Researcher: A tryptophan sits in a loop at the binding site of this target, a DUF4174 domain-containing protein from Pseudovibrio. What surrounds it?

The target sequence is: MPSKRTASWMIGLSALAVFATSSAVYADLSEFQWKNRLLLVFDDSKDAALLRTQRKIYDENQAEMKERNLLFFEVAKDRARVIGKPAPEMDAAKLRSLVSVESQEKQVVLIGKDGGVKHRREGVIEAPDLFAIIDAMPMRQIEMRSNDEIK

The starting design, an 80-residue minibinder, is: QFQEQIKKMSYSQKMELLKELMEMYEMMKEIAKHSPSEAFKEDLKEIKKLLKKLQKMLKSGKVDPEKFAELIKKLFSIMW

Computed backbone of the complex, before any changes:
Amino acid sequence: MPSKRTASWMIGLSALAVFATSSAVYADLSEFQWKNRLLLVFDDSKDAALLRTQRKIYDENQAEMKERNLLFFEVAKDRARVIGKPAPEMDAAKLRSLVSVESQEKQVVLIGKDGGVKHRREGVIEAPDLFAIIDAMPMRQIEMRSNDEIK
Amino acid sequence: QFQEQIKKMSYSQKMELLKELMEMYEMMKEIAKHSPSEAFKEDLKEIKKLLKKLQKMLKSGKVDPEKFAELIKKLFSIMW
Repeated sequence: MPSKRTASWMIGLSALAVFATSSAVYADLSEFQWKNRLLLVFDDSKDAALLRTQRKIYDENQAEMKERNLLFFEVAKDRARVIGKPAPEMDAAKLRSLVSVESQEKQVVLIGKDGGVKHRREGVIEAPDLFAIIDAMPMRQIEMRSNDEIK
Repeated sequence: QFQEQIKKMSYSQKMELLKELMEMYEMMKEIAKHSPSEAFKEDLKEIKKLLKKLQKMLKSGKVDPEKFAELIKKLFSIMW
């Protein structure tokens, strides 16, 4: 059974909740640090096949994505936007710089709640593989063992 | 900025953070008893090493703010 202090970590890391964001990825997205994992999808191609395919996987698994606090960021050419939540404007060039993704490069990048890159690959990540990566994270395992929702 | 905030923590705040992280480590040990994941178990080993370094540093009374923040950042990158 979790203690009061353990429950505090499950609700939102009380000692860290008072810190301003310090991750490069979260410099302009402070509202997401310690709350959400991010899936950044970069595809500059005209057909946007990687974006469309990964977005379909995300949309088809909404409950599982929400359970893992995962937000989807589309990044194409000069535009970047988040799906399913209001987000501050972020230009594509800044996101590319923060995670070292060059122009014309196709990538799917998974960002942890700390703002660090946890996984990247040049093609679609299928839902079971994505969930396996996230569920291997220590804090995800703790989240799954708690009755409290993690925000 | 995160590292700057960690560096500015008082000794009492650092001790409280370490206590919270140690409690999470105990939960992770309990999870490891039932988890099939070798990746989780490897992470648990690294977390233990980092917590021991933090504990030793704080017990010594000679806390280098840069090193403390470095260890905390590494620990968080494994956990989250």

Modeller: That is the target's Trp34, and the binder's Phe2, Phe76 and terminal Trp80 all rest against it. The site also includes a helical stretch bearing Trp9, Leu16 and Phe19, a loop with Lys113 and Asp114, and a helix bearing Pro138, Met139 and Ile142. Every structure and outcome here comes from computation, with no assay behind it. Each variant is compared with the parent, the best design so far.

Researcher: What is the verdict on p.Met24Phe: a help, a hindrance or neither?

Modeller: Neither, by prediction. In the binder's second helix, Phe24 lies against the target's Trp9 and Met139, as methionine does. Both side chains are hydrophobic, and the ring seems to add little.

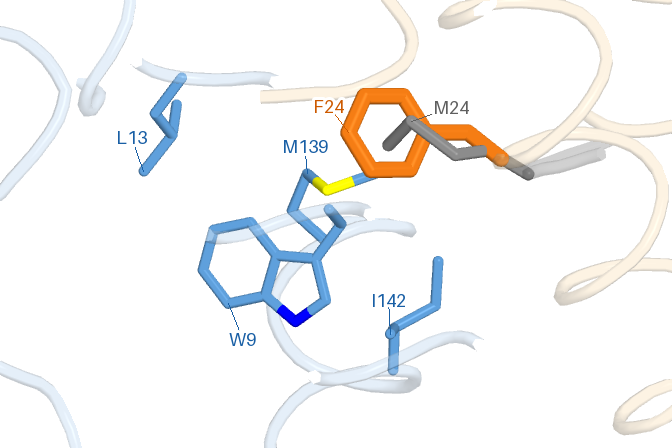
The p.Met24Phe edit near the target's Trp9, Leu13, Met139 and Ile142, with the old side chain gray, the new one orange and target residues blue. Throughout, dashed lines are the polar contacts of just the one model drawn; the description keeps to bonds found in a majority of the models.

Researcher: Does p.Glu16Asp gain or lose affinity?

Modeller: Predicted affinity is conserved. Glu16, also in the second helix, only grazes the target's Arg5, and the shorter aspartate has no lasting contact. There is apparently little to lose.

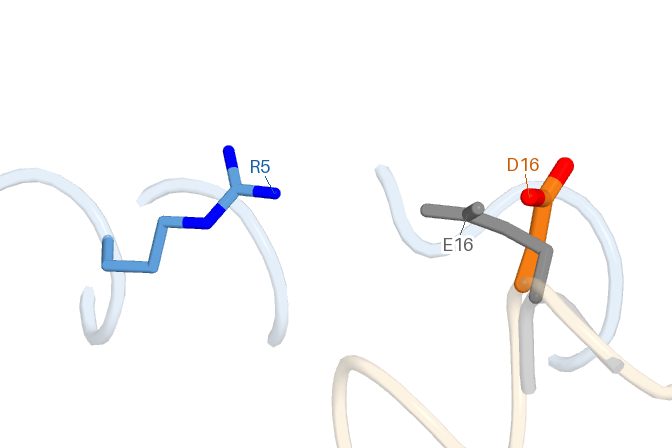
The p.Glu16Asp edit with the target's Arg5.

Researcher: After p.Glu20Lys, does binding go down?

Modeller: No, it is predicted to stay level. Glu20 lies against the target's Trp9, while lysine just brushes Ile11 and Gly12. The binder's Glu23 also loses its salt bridge to the target's Arg5, so neither interaction looks essential.

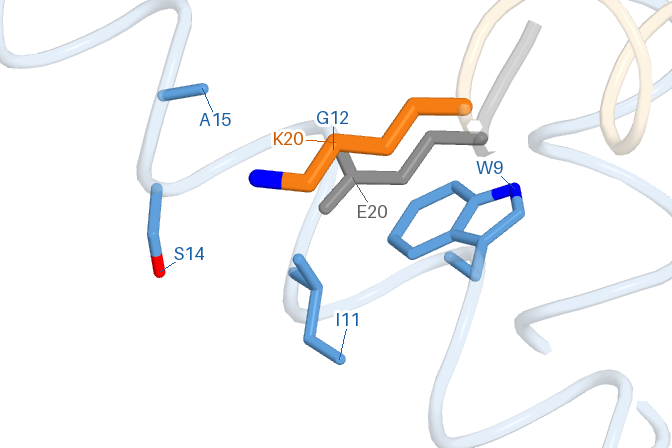
The p.Glu20Lys edit near the target's Trp9, Ile11 and Gly12.

Researcher: Is p.Gln5Trp a help or a hindrance?

Modeller: Neither, in the model. Gln5, in the first helix, touches the target's Phe19 and hydrogen-bonds to the backbone of Ala20. Tryptophan gives up that bond and covers the target's Leu16 and Phe19, while the Glu23 salt bridge disappears. The gains and losses may cancel.

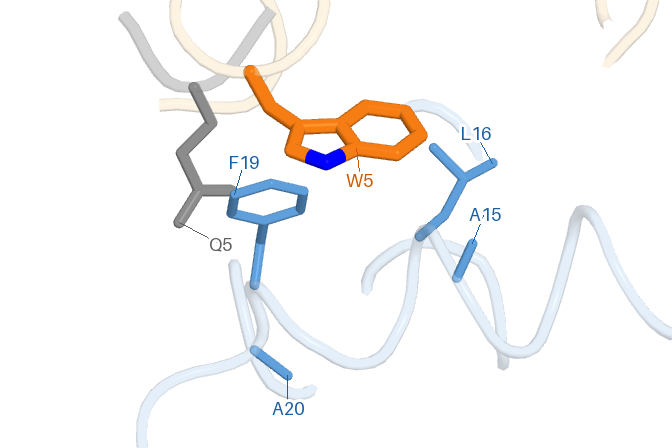
The p.Gln5Trp edit beside the target's Leu16, Phe19 and Ala20.

Researcher: Which way does affinity move with p.Ile78Glu?

Modeller: The variant loses predicted affinity. Either residue at this spot in the fourth helix hardly reaches the target's Pro138, so direct contact does not explain it. Elsewhere, the binder's Phe76 loses the target's Leu16, and Glu23 no longer rests on Arg5. Replacing a hydrophobic side chain with a charge may unsettle the binder's own packing.

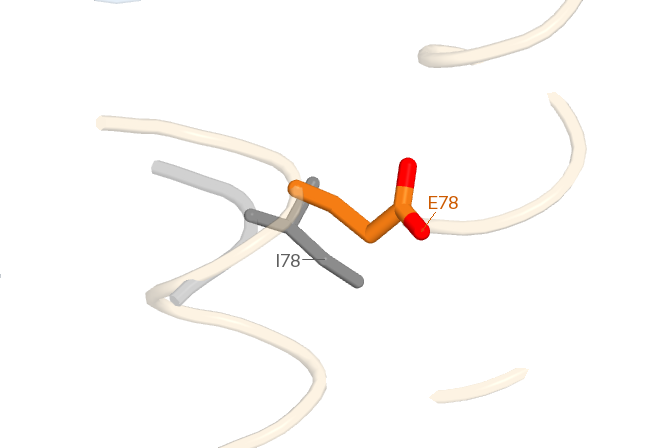
The p.Ile78Glu edit, with no target residue close enough to be drawn.

Researcher: Does p.Ile6Val weaken binding?

Modeller: No, computed binding holds. Ile6, in the first helix, is only just in reach of the target's Phe19. Valine, one carbon smaller, loses a touch that probably matters little.

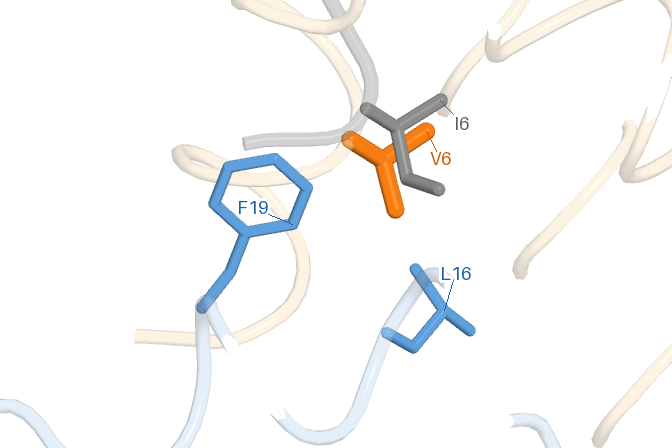
The p.Ile6Val edit near the target's Leu16 and Phe19.

Researcher: What is the verdict on p.Trp80Phe?

Modeller: A predicted help, and this variant becomes the parent. At the binder's tip, phenylalanine keeps tryptophan's packing against the target's Leu13, Trp34, Lys113, Asp114 and Met139, though a backbone hydrogen bond to Lys113 goes. The binder's Leu17 and Glu20 now meet the target's Leu16 and Gly12 respectively, while Met79 stops packing against Met139. The smaller ring may fit better and let the second helix settle.

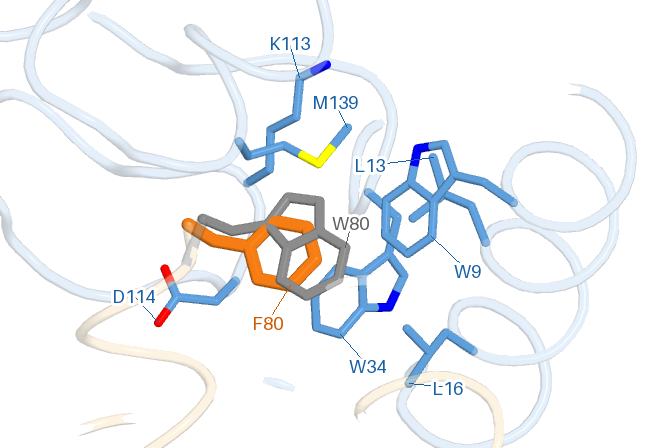
The p.Trp80Phe edit among the target's Leu13, Trp34, Lys113, Asp114 and Met139.

Researcher: With Phe80 in place, does p.Met24Ile gain or lose affinity?

Modeller: Neither, as modelled. Residue 24 trades the target's Trp9 for Met139, while Glu20 and Phe80 lose the target's Gly12 and Leu13 respectively. Flexible, aromatic and branched hydrophobic side chains all seem acceptable here.

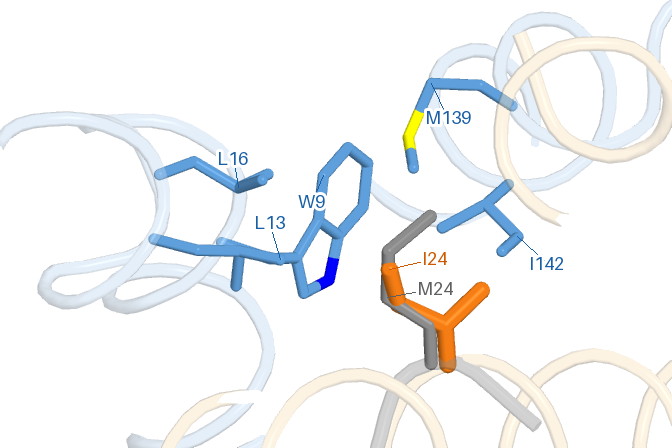
The p.Met24Ile edit near the target's Trp9, Met139 and Ile142.

Researcher: Does binding drop after p.Asp43Met?

Modeller: Yes, it drops in the prediction. Asp43, in the third helix, sits against the target's Pro138, and so does methionine. The binder's Met24 gains the target's Ile142, but Leu17 loses Leu16. These contacts give no clear cause, though a short, polar side chain may suit the spot better.

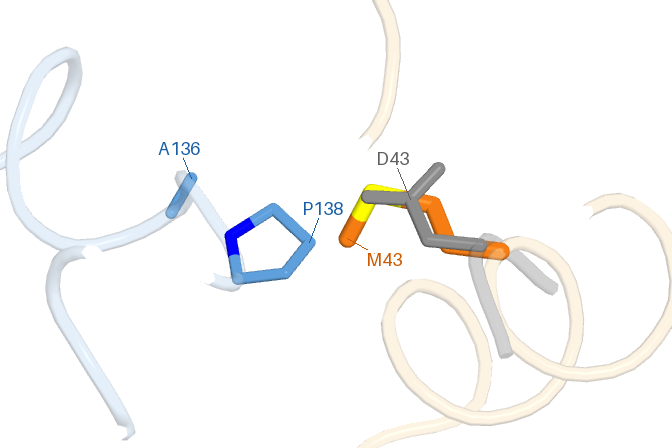
The p.Asp43Met edit beside the target's Ala136 and Pro138.

Researcher: Does p.Phe2Met help or hinder?

Modeller: It is predicted to help, so the parent now carries Met2 and Phe80. In the first helix, Phe2 presses on the target's Ala20 and Trp34, whereas methionine only skims Gln33, Trp34 and Asp114. Lighter contact does not explain the gain, but perhaps a flexible chain is easier to accommodate than a rigid ring.

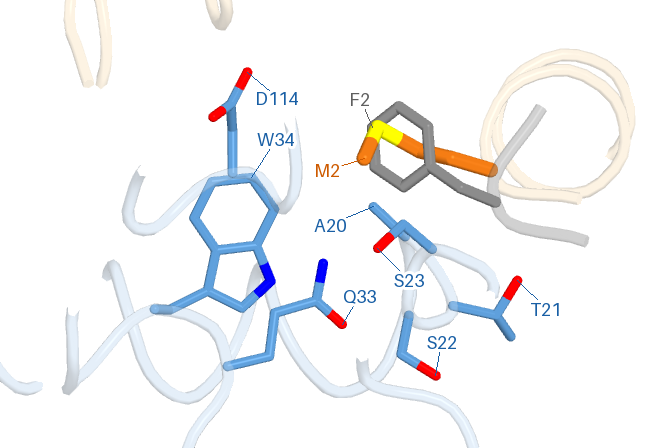
The p.Phe2Met edit near the target's Ala20, Gln33, Trp34 and Asp114.

Researcher: Is affinity gained or lost with p.Met27Glu?

Modeller: Computed affinity is about the same. Met27, in the second helix, lies against the target's Arg5, Trp9 and Ile142. Glutamate retains Ile142 and forms a salt bridge with Arg145, which plausibly offsets the lost packing. The parent keeps methionine.

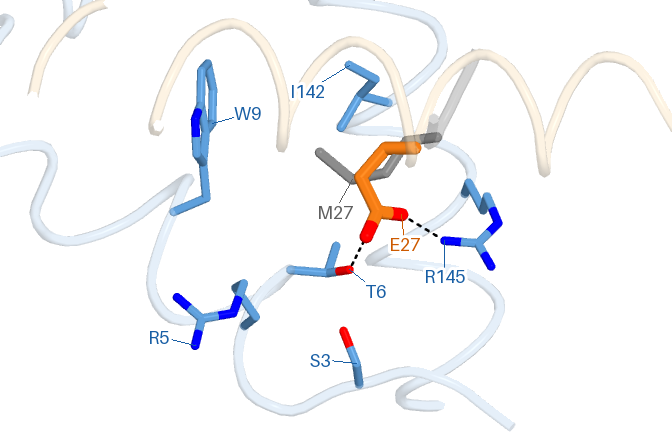
The p.Met27Glu edit among the target's Arg5, Trp9, Ile142 and Arg145.

Researcher: Does p.Glu20Arg lower binding?

Modeller: No, the prediction stays level. Glu20 rests on the target's Gly12 in this parent, and arginine finds no stable partner. As with lysine, reversing the charge seems to matter little.

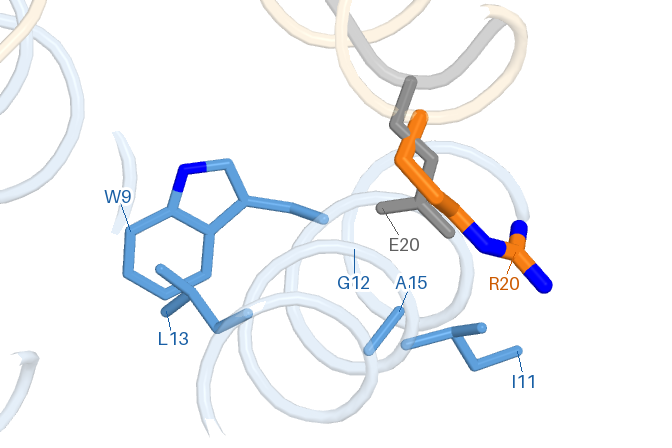
The p.Glu20Arg edit near the target's Trp9, Gly12 and Leu13.

Researcher: Where does p.Phe80Val fall: help, hindrance or neither?

Modeller: A large predicted hindrance. Valine still touches the target's Trp34, Lys113, Asp114 and Met139, but the binder's Asp43 loses Pro138, and Ser77 loses its backbone hydrogen bond to Lys118. Valine probably fills too little of the space to hold the binder steady. Smaller is not simply better: phenylalanine outperforms both tryptophan and valine.

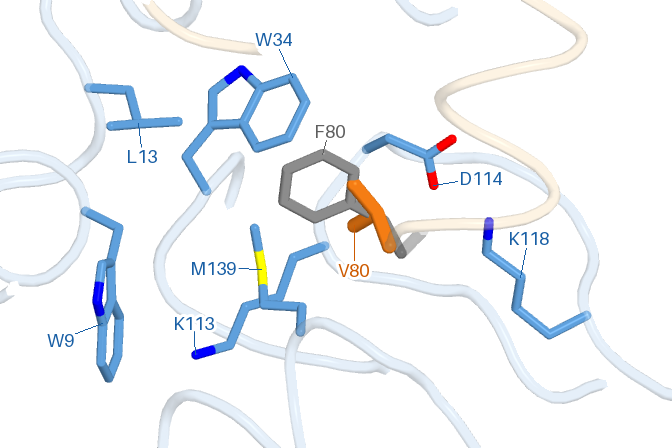
The p.Phe80Val edit among the target's Trp34, Lys113, Asp114, Lys118 and Met139.

Researcher: Does p.Ser77Gly gain or lose affinity?

Modeller: Neither, by prediction. This fourth-helix residue hydrogen-bonds to the target's Lys118 through its backbone, which glycine can do equally well. The binder's Glu23 regains its salt bridge to the target's Arg5 without evident benefit.

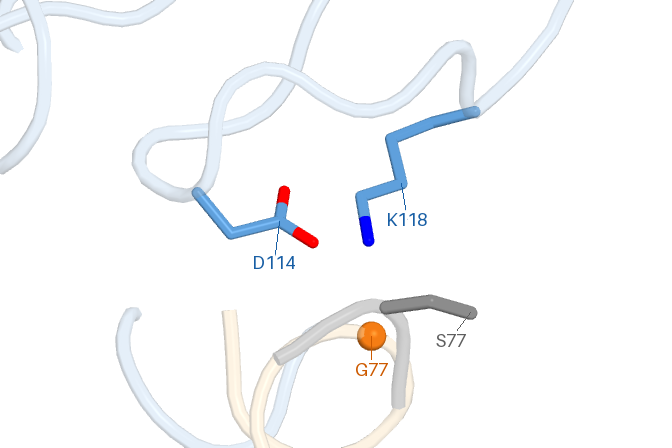
The p.Ser77Gly edit beside the target's Asp114 and Lys118.

Researcher: Does binding fall with p.Glu20His?

Modeller: No, modelled binding is steady. Histidine rests on the target's Gly12 just as glutamate does. Glycine offers no side chain to pair with, which may be why this position accepts such different polar residues.

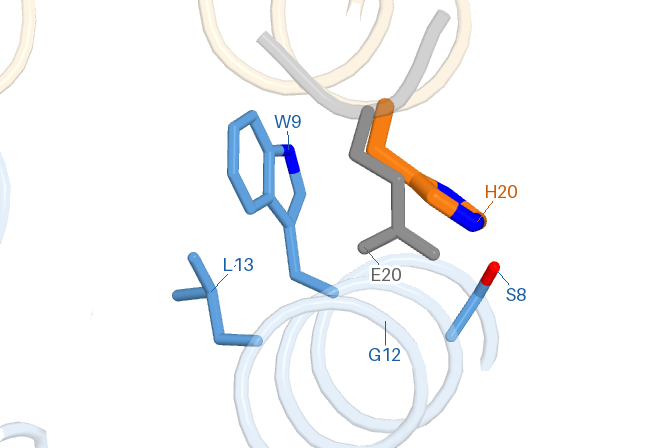
The p.Glu20His edit near the target's Ser8, Trp9, Gly12 and Leu13.

Researcher: What is the verdict on p.Glu30Val?

Modeller: Neither help nor hindrance is predicted. Glutamate and valine alike make only glancing contact with the target's Arg145 from the second helix. Glu30 has no steady salt bridge, so removing its charge probably costs little.

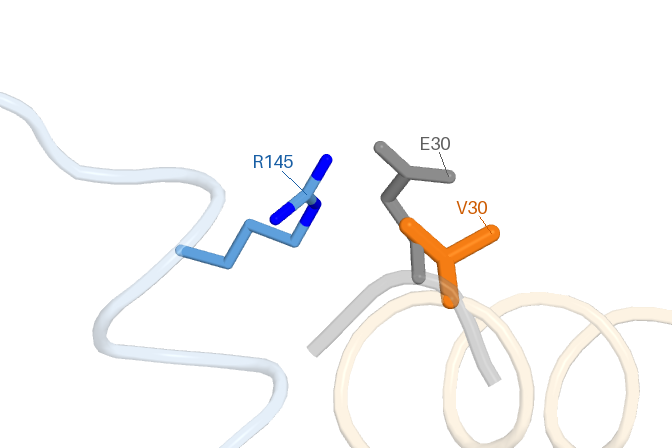
The p.Glu30Val edit with the target's Arg145.

Researcher: Which way does p.Asp43Tyr take affinity?

Modeller: Predicted affinity falls sharply. Aspartate sits against the target's Pro138, but with tyrosine the model cannot place the binder reliably, so there are no new contacts to trust. Together with methionine, this suggests that larger, more hydrophobic side chains fit poorly here.

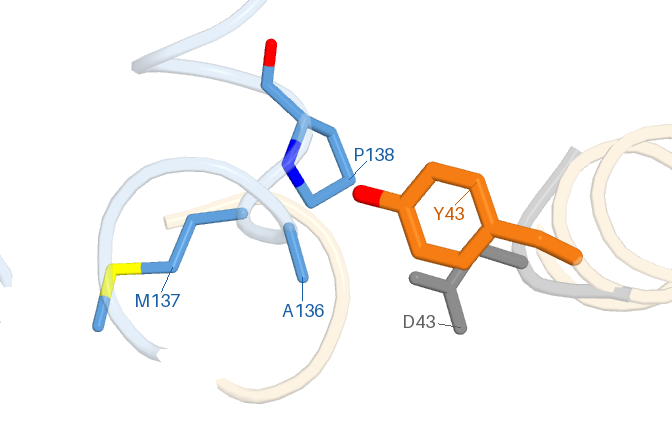
The p.Asp43Tyr variant laid onto the parent's pose, near the target's Ala136, Met137 and Pro138.

Researcher: After p.Glu23Leu, does binding go down?

Modeller: No, it is expected to stay level. In this parent, Glu23 only brushes the target's Ser8, and leucine makes no persistent contact. That agrees with the Arg5 salt bridge coming and going to little effect.

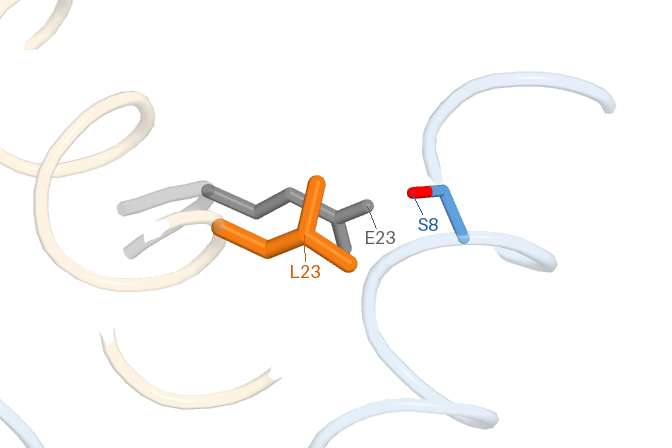
The p.Glu23Leu edit with the target's Ser8.

Researcher: Which design comes out best overall?

Modeller: The one carrying p.Phe2Met+p.Trp80Phe. Its predicted binding is far better than that of the starting design, and its interface is modelled with confidence.

Its sequence is: QMQEQIKKMSYSQKMELLKELMEMYEMMKEIAKHSPSEAFKEDLKEIKKLLKKLQKMLKSGKVDPEKFAELIKKLFSIMF

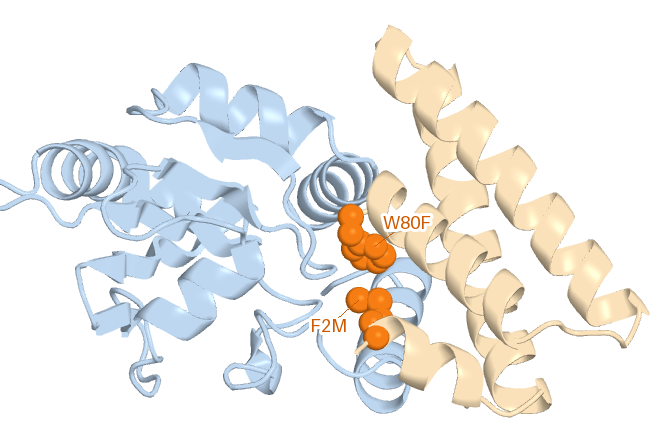
The whole final complex, with the target pale blue, the binder pale orange and the side chains that differ from the start as orange spheres.

Researcher: So what does this target want from a binder?

Modeller: The predictions favor a medium-sized aromatic ring at binder position 80, against the target's Trp34, Lys113, Asp114 and Met139. Nearby, the binder's Phe76 covers Leu16 and Trp34, and the backbones of residues 77 and 79 hydrogen-bond to the target's Lys118 and Met139. At position 2, flexible methionine is preferred to phenylalanine.

The binder's Met24, Met27, Met28, Ile31 and Phe40 form a hydrophobic face over the target helix running from Pro138 to Arg145, while Met9 and Leu17 meet the target's Phe19 and Leu16. Of these, only positions 24 and 27 are varied: 24 accepts other hydrophobic residues, and 27 accepts a glutamate that pairs with Arg145. Binder positions 5, 6, 16, 20, 23, 30 and 77 tolerate the edits tried, and extra salt bridges bring no clear gain.

The predictions favor keeping the short aspartate at 43 and the hydrophobic isoleucine at 78. They argue against methionine at 43 and glutamate at 78, and most strongly against bulky tyrosine at 43 and a side chain as small as valine at 80.